The target was tRNA(adenine(34)) deaminase.

Target sequence: MDKFMQAAIDQARQGLAAGGIPIGSVLVKDGQIVGVGHNRRVQDGDPITHAEIDCLRRAGRIGSYRGTTLYSTLMPCYLCAGAVVQFGIKRVLAGESQTFSGAREFMEHHGVEVIDLNLSECQTMMREFIAQKPELWYEDIGQL

Starting nanobody, numbered sequentially along its chain: EVQLVESGGGLVQAGGSLRLSCVASGIITDRSILAWYRQPPGNERDWVATIDGSSTYYADSVKGRFTVSRDNAKNTLYLQMNSLEPEDTATYYCWDLLRTIWGQGTLVTVSS

The two are predicted to dock like this:
């Protein structure tokens, strides 16, 4: 297991334990985690704070996002992919894309290296959540 | 290089209690995100509990029975395990999220 992806999974589990959608992210610069986050739709009543957005917020003003790598337990959606492209994050690792295909092609078209790790732990965590709370998931991806 | 060393594992009867310790060779602060995982024999590693600042989080299977805590002055993470059952048998690992390091593990065996 990639150690930074393990840290993103921990964020997803923390979010799930607090009643939210189990998606986590970390931002890495120079081999160090500089931001962590998880989906906060439920916990904070905040529909746009996806894991990646929370991660960037908690990283704070680090100057430049160039040379960073974003790890997310799920392939980023278009909202989060927009932040990736806007801030010049050139490398993204996704834990899985089987439960949600996200905006991989959009990021790749803008020069982002996207790597899908296809991790069964990430897939299982999302599938179990969607089975129990399908309407919450569809709300989060704009498909109610 | 920071290392994590678990201790306190052993054999305990069902219904009993055990306290695990994880000592870090580096500084632990309120900004640290520390967790316990366990690996039952022949199975995948499972998340148990996380402490992040003053907040604690638990897997459903241990909620109400296990308590995670830390003592930053001693660079130590704890797991208090009460009402132990045979299904709690596993090697328990500590994890420092920000440093991305694992401990070596301590074996807990719960007998009937």
């Amino acid at each position: 297991m990639d150690k930074f992806m393990q840290a993103a999974i921990d964020q997803a589990r923390q979010g799930l334990a607090a009643g939210g959608i189990p998606i986590g992210s970390v931002l890495v610069k120079d081999g160090q985690i500089v931001g962590v986050g998880h989906n906060r739709r439920v916990q904070d009543g905040d529909p746009i704070t996806h894991a990646e957005i929370d991660c960037l917020r908690r990283a704070g003003r680090i100057g430049s996002y160039r040379g960073t790598t974003l790890y997310s337990t799920l392939m980023p959606c278009y909202l989060c992919a927009g932040a990736v492209v806007q801030f010049g994050i050139k490398r993204v690792l996704a834990g899985e894309s089987q439960t949600f295909s996200g905006a991989r092609e959009f990021m790749e078209h803008h020069g982002v290296e996207v790597i899908d790790l296809n991790l069964s732990e990430c897939q299982t965590m999302m599938r179990e959540f969607i089975a129990q709370k399908p309407e919450l998931w569809y709300e989060d991806i704009g498909q109610l | 290089e920071v290392q994590l060393v678990e201790s306190g594992g052993g054999l305990v009867q069902a219904g009993g209690s055990l306290r695990l310790s994880c000592v870090a060779s580096g500084i632990i602060t309120d900004r640290s995100i520390l967790a316990w995982y366990r690996q039952p024999p022949g199975n995948e590693r499972d998340w148990v509990a996380t402490i992040d600042g003053s907040s604690t989080y638990y897997a459903d299977s241990v909620k109400g029975r296990f308590t995670v805590s830390r003592d930053n002055a001693k660079n130590t993470l704890y797991l208090q395990m009460n009402s132990l059952e045979p299904e709690d048998t596993a090697t328990y690992y500590c994890w420092d999220l920000l440093r991305t390091i694992w401990g070596q593990g301590t074996l807990v065996t719960v007998s009937s």

All structures and outcomes described here were computed, and none was measured in an experiment.

The first step, L97Y in the binder's CDR3, was predicted to weaken binding greatly. Leucine had rested against A7 and D10 in a helical stretch of the target, whereas the tyrosine variant could not be placed with confidence. The larger ring may have been too bulky for that space. The starting design remained the incumbent, the best design so far.

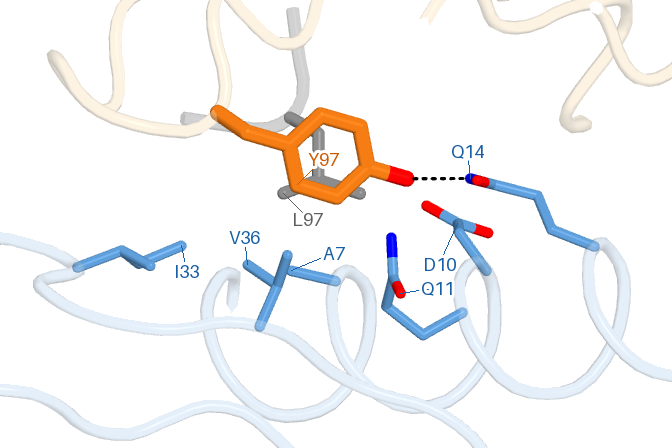
L97Y near target A7, D10, Q11 and Q14, with the old side chain in gray, the new one in orange and target residues in blue. The close-ups each come from a single predicted structure, whose polar contacts are dashed; a bond that most other predictions lack is treated as absent in the text.

Next came D52E in CDR2, and the modelled interaction got stronger. Aspartate had formed a salt bridge with target R58 and had both packed against and hydrogen-bonded to target Q14. Glutamate kept only the salt bridge. Its extra methylene may have let the same negative charge meet the arginine at a better distance or angle. D52E was carried forward.

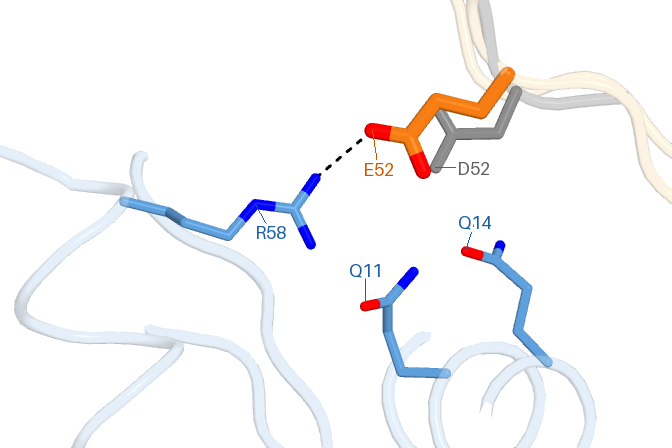
D52E with target Q11, Q14 and R58.

Y57E, also in CDR2, made the nanobody much less likely to bind than the new incumbent, by the model. Tyrosine had lain across the target's helical residues Q14, A17 and A18. Glutamate still touched A18, and it found a hydrogen bond to target H38 and a salt bridge with target R40, but the binder shifted. Binder I33 now met target V36, and framework residues Y37 and W47 reached target Q14. Meanwhile, binder Y37 and W95 lost target Q6, and W47 lost target R13. The new contacts apparently did not repay the loss of the original fit.

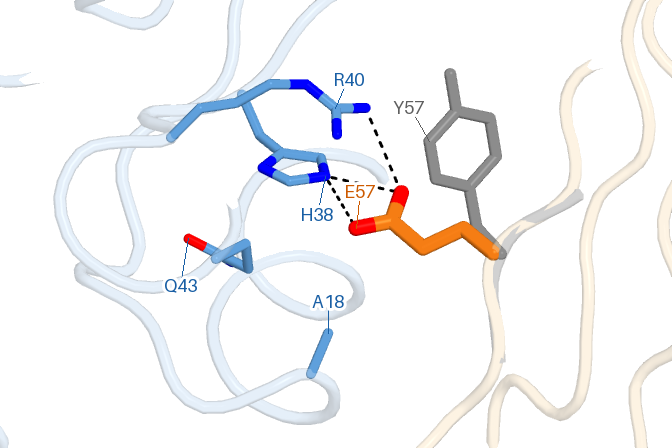
Y57E with target A18, H38, R40 and Q43, the old binder laid onto the new pose.

For Y57L, the predicted effect was strongly negative. Leucine still packed against target Q14 but no longer covered A17 or A18, and binder W95 lost its contact with target Q6. Hydrophobicity alone therefore seemed insufficient at position 57. Alanines leave a shallow surface on a helix, which a long, flat ring can probably cover better than a shorter aliphatic side chain.

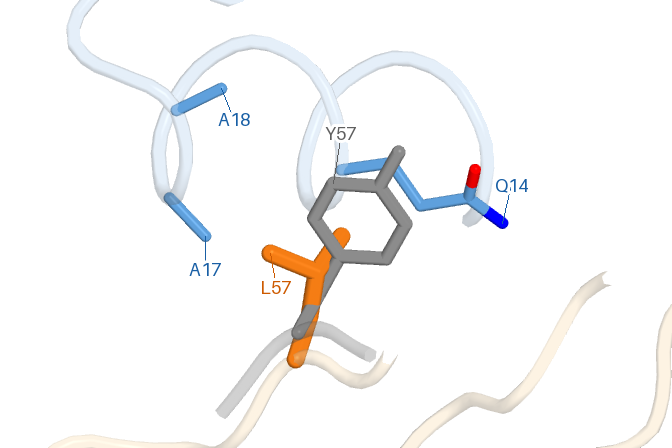
Y57L beside target Q14, A17 and A18.

With E52S in CDR2, the modelled interaction became far weaker. Glutamate had paired with target R58, and serine, short and uncharged, cannot form a salt bridge. No reliable arrangement of the complex emerged, so the new contacts were unknown, but the result suggested that the charge shared by aspartate and glutamate mattered. The incumbent kept E52.

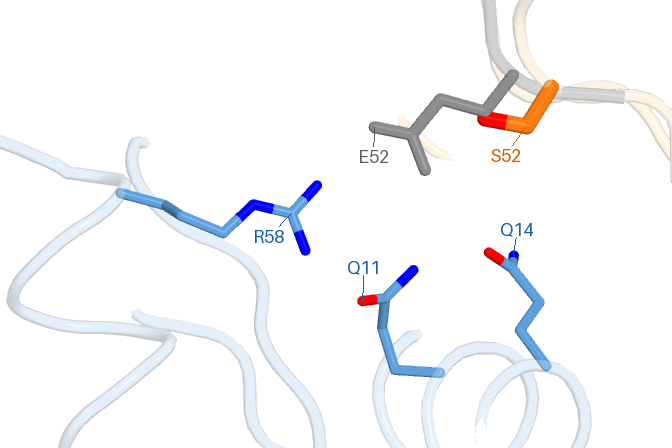
E52S with target Q11, Q14 and R58.

The double mutation Y57A/L97Y, spanning CDR2 and CDR3, was predicted to weaken binding severely. It removed the ring that had covered target Q14, A17 and A18 and enlarged the side chain facing target A7 and D10, leaving the binder's position uncertain. Because L97Y had done similar damage by itself, this step could not reveal what Y57A contributed.

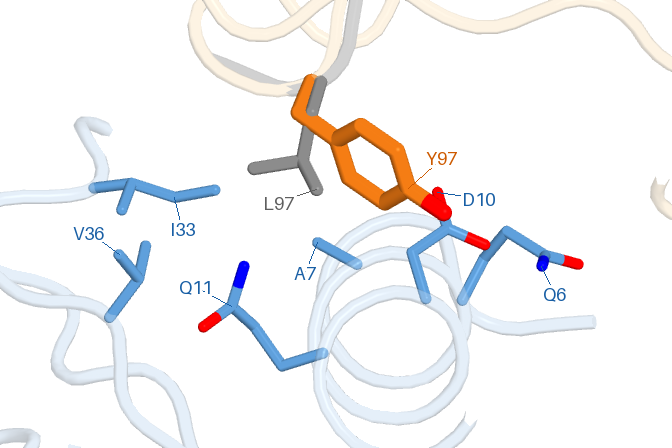
L97Y from Y57A/L97Y, laid onto the earlier design's pose, near target Q6, A7, D10 and Q11.

Y58H in CDR2 left predicted binding essentially unchanged. Tyrosine had only grazed target A17, and histidine did the same, as might be expected at the edge of an interface. Elsewhere, binder L98 lost its packing against target I33 without an evident cost. The mutation offered no advantage and was not kept.

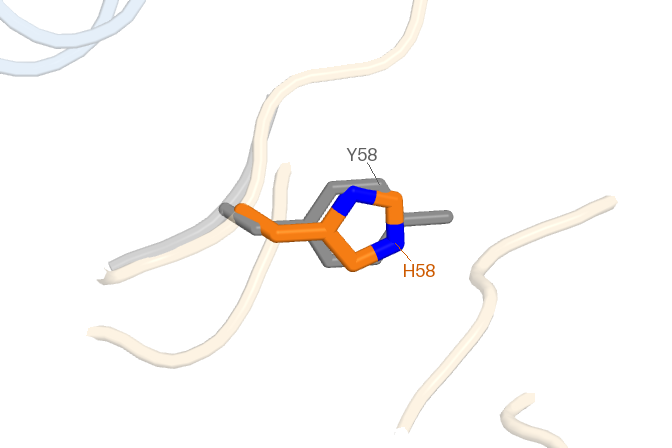
Y58H, with no target residue close enough to be drawn.

After W95Y in CDR3, the nanobody was about as likely to bind as before, by the model. Tryptophan had packed against target Q6 and hydrogen-bonded to target D10. Tyrosine instead packed against D10 and hydrogen-bonded to the backbone of target A7. Both side chains combine an aromatic surface with a hydrogen-bond donor, which may explain why one could stand in for the other. The incumbent retained W95.

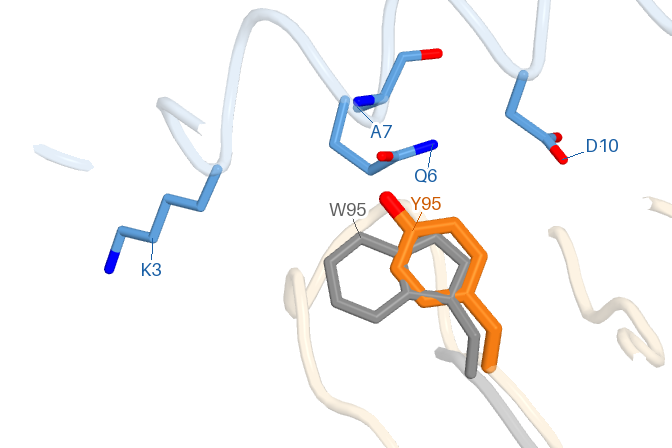
W95Y among target K3, Q6, A7 and D10.

Y57T/T100S, in CDR2 and CDR3 respectively, had a large negative predicted effect. In the incumbent, Y57 had covered target Q14, A17 and A18, while T100 had sat against the target's helical K3 and F4. With both side chains made smaller, the model found no dependable placement for the binder. This step alone could not divide the loss between the mutations.

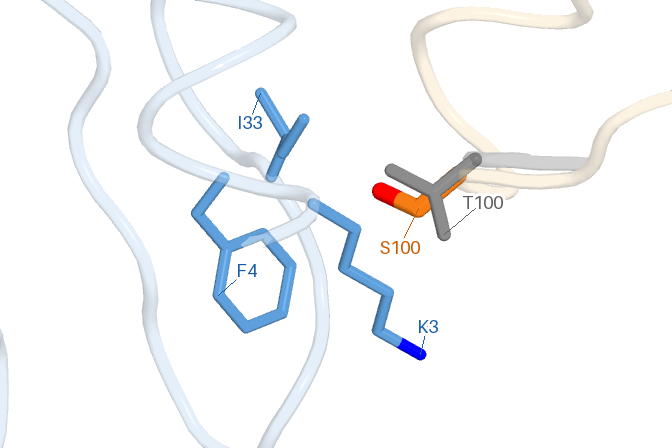
T100S from Y57T/T100S, with target K3, F4 and I33.

T100S on its own made the modelled interaction much weaker. Serine keeps threonine's hydroxyl but lacks its methyl group, which had probably supplied some of the packing against target K3 and F4. The binding geometry was again uncertain. This small change was thus enough to produce a loss like that of the preceding pair, and the effect of Y57T stayed unresolved.

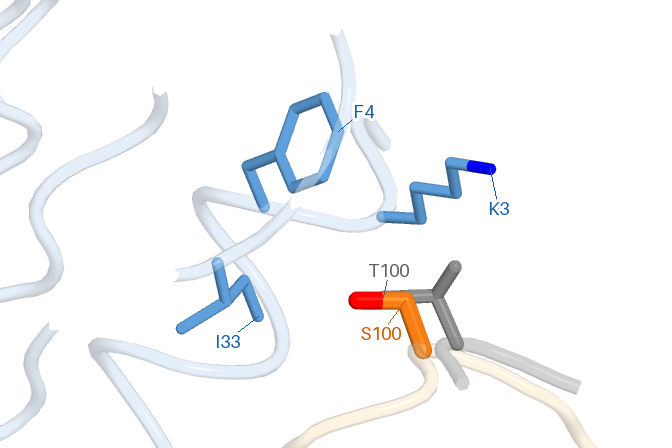
T100S beside target K3, F4 and I33.

The following step, T50E in CDR2, was predicted to weaken binding sharply. Threonine had made only glancing contact with target Q14, and the glutamate variant gave no trustworthy complex. A longer, charged side chain may have been crowded there, or repelled by target D10 or binder E52. Even a position that contributes little contact can restrict which residues fit.

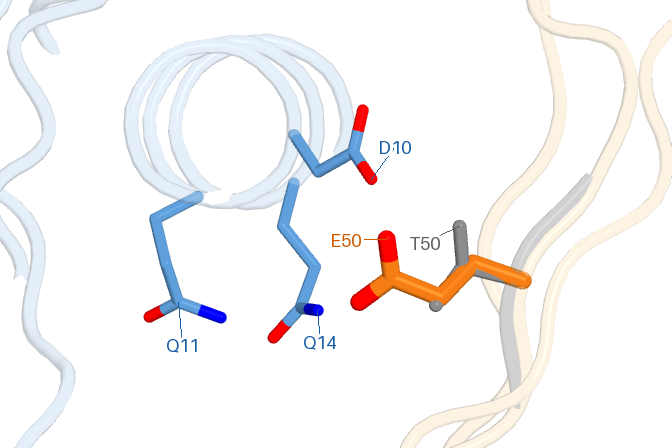
T50E laid onto the earlier design's pose, with target D10, Q11 and Q14.

By the model, T100V in CDR3 made the nanobody less likely to bind. Valine, close to threonine in shape, preserved the packing against target K3 and F4 and also reached target I33, while binder L98 lost its contact with that isoleucine. The setback was milder than with serine. Together, the two mutations suggested that threonine's branched shape mattered most and that its hydroxyl also helped, although no hydrogen bond to the target accounted for this.

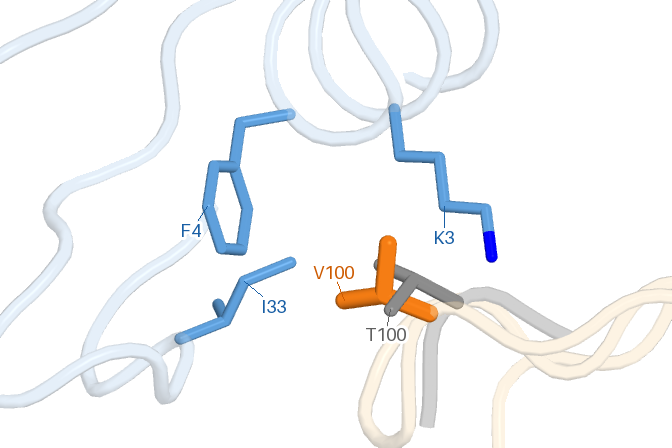
T100V with target K3, F4 and I33.

I33L/T50A changed the binder's CDR1 and CDR2 together and was predicted to strengthen binding. Binder I33 had only brushed target Q11, Q14 and V36, whereas leucine packed against V36, on a target strand. Alanine at position 50, like threonine, scarcely reached target Q14, and binder Y57 lost its packing against target A17. Neither mutation could be credited from this step alone. Both joined D52E in the incumbent.

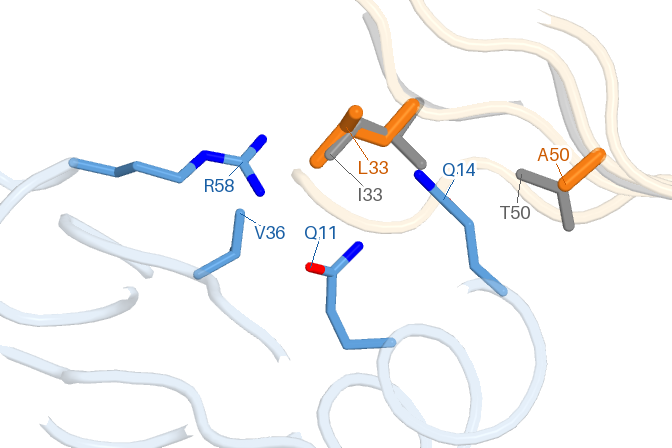
I33L/T50A with target Q11, Q14, V36 and R58.

On this background, Y57S made the modelled interaction far weaker. Tyrosine had still been packing against target Q14 and A18, but serine merely skimmed Q14 and A17. A hydrogen bond that binder E52 made to target Q14 in this incumbent also disappeared. A hydroxyl without the ring was evidently a poor substitute for tyrosine.

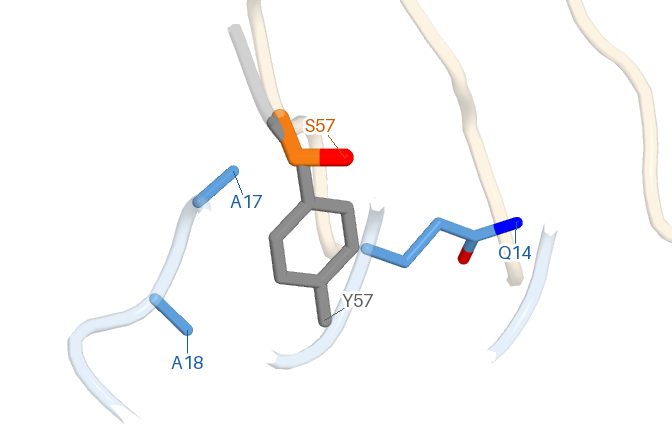
Y57S beside target Q14, A17 and A18.

The predicted effect of Y57I was heavily negative. Isoleucine replaced the ring that had rested on target Q14 and A18, and the model could no longer settle on how the binder sat. Like leucine, it offered nonpolar bulk without tyrosine's length or flat face, supporting the inference that shape was important on this patch. Y57 stayed.

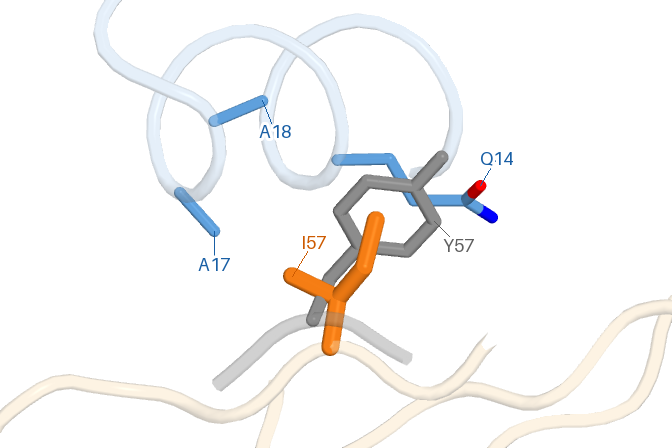
Y57I with target Q14, A17 and A18.

T100S was then applied to the incumbent carrying I33L/T50A/D52E, and the nanobody became much less likely to bind, by the model. Threonine had packed against target K3 and F4 as before, and the serine variant had no well-defined placement. The changes in the other loops had apparently not relieved the need for threonine's methyl group.

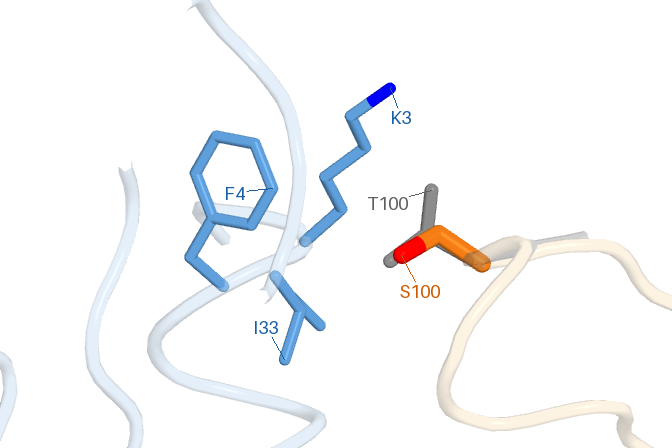
T100S near target K3, F4 and I33.

L98E in CDR3 was predicted to weaken binding by a wide margin. Leucine had lain against I33 on a target strand, and no convincing complex was obtained with glutamate. Earlier, the Y58H variant had lost this contact with little consequence, so lost packing was probably not the whole cause. The cost of stripping water from a charged group beside a hydrophobic surface was a plausible further reason.

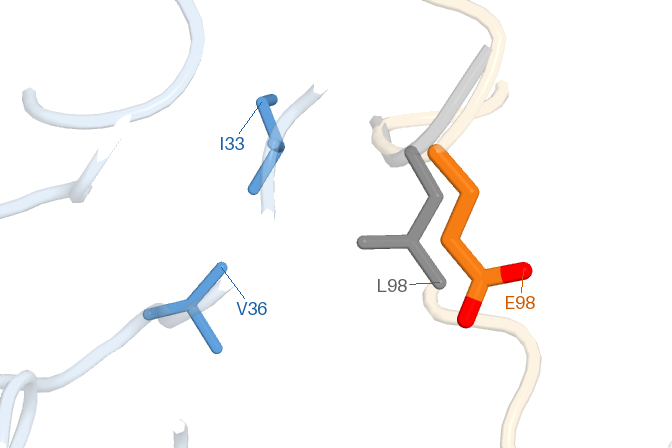
L98E laid onto the earlier design's pose, with target I33 and V36.

L33I restored the binder's original CDR1 residue, and the modelled interaction grew stronger. Leucine's packing against target V36 gave way to light contacts with target Q11, Q14, V36 and R58, a change that did not readily explain the gain. The reversion was kept, and it isolated T50A: the resulting design outperformed an incumbent that had itself surpassed D52E alone. The earlier benefit could therefore be traced to alanine, perhaps because its small size eased the fit near target Q14.

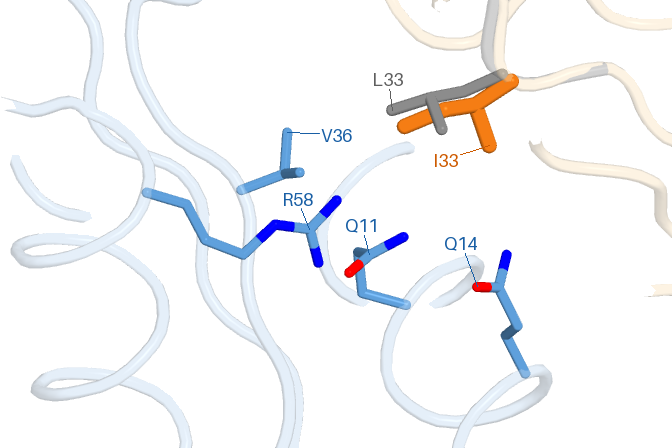
L33I with target Q11, Q14, V36 and R58.

The best design overall thus carried T50A/D52E. By the model, it was far more likely to bind than the starting nanobody, and its interface was predicted with confidence.

Final sequence: EVQLVESGGGLVQAGGSLRLSCVASGIITDRSILAWYRQPPGNERDWVAAIEGSSTYYADSVKGRFTVSRDNAKNTLYLQMNSLEPEDTATYYCWDLLRTIWGQGTLVTVSS

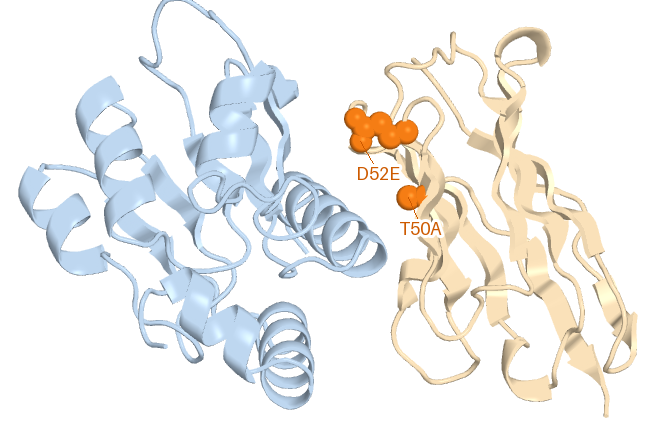
The whole final complex, with the target in pale blue, the binder in pale orange and the side chains of T50A/D52E as orange spheres.

The predictions favored a binder that covered the target's helical surface from K3 to A18 with closely fitting, largely aromatic side chains. In the final design, framework residue Y37 hydrogen-bonded to target Q6 and D10, W47 packed against target R13 and A17, and W102 met target Q6, although these binder positions were never varied. CDR2 did best with tyrosine at 57 over target Q14, A17 and A18, a small alanine at 50, and an acidic residue at 52 to pair with target R58, preferably glutamate.

In CDR3, the model favored leucine at 97 against target A7 and D10 and threonine at 100 against target K3 and F4. It accepted either tryptophan or tyrosine at 95 beside target D10. In CDR1, isoleucine was preferred to leucine at binder position 33, while the peripheral CDR2 position 58 tolerated histidine.

The predictions argued against replacing the binder's ring at 57 with aliphatic, small or acidic residues, removing the charge at 52, enlarging 97 to tyrosine, or exchanging T100 for serine or, less severely, valine. They also disfavored glutamate at 50 and 98, even though neither position was a main contact in the final complex. Of the sites where glutamate was tried, it helped predicted binding only at 52, where a target arginine already lay opposite.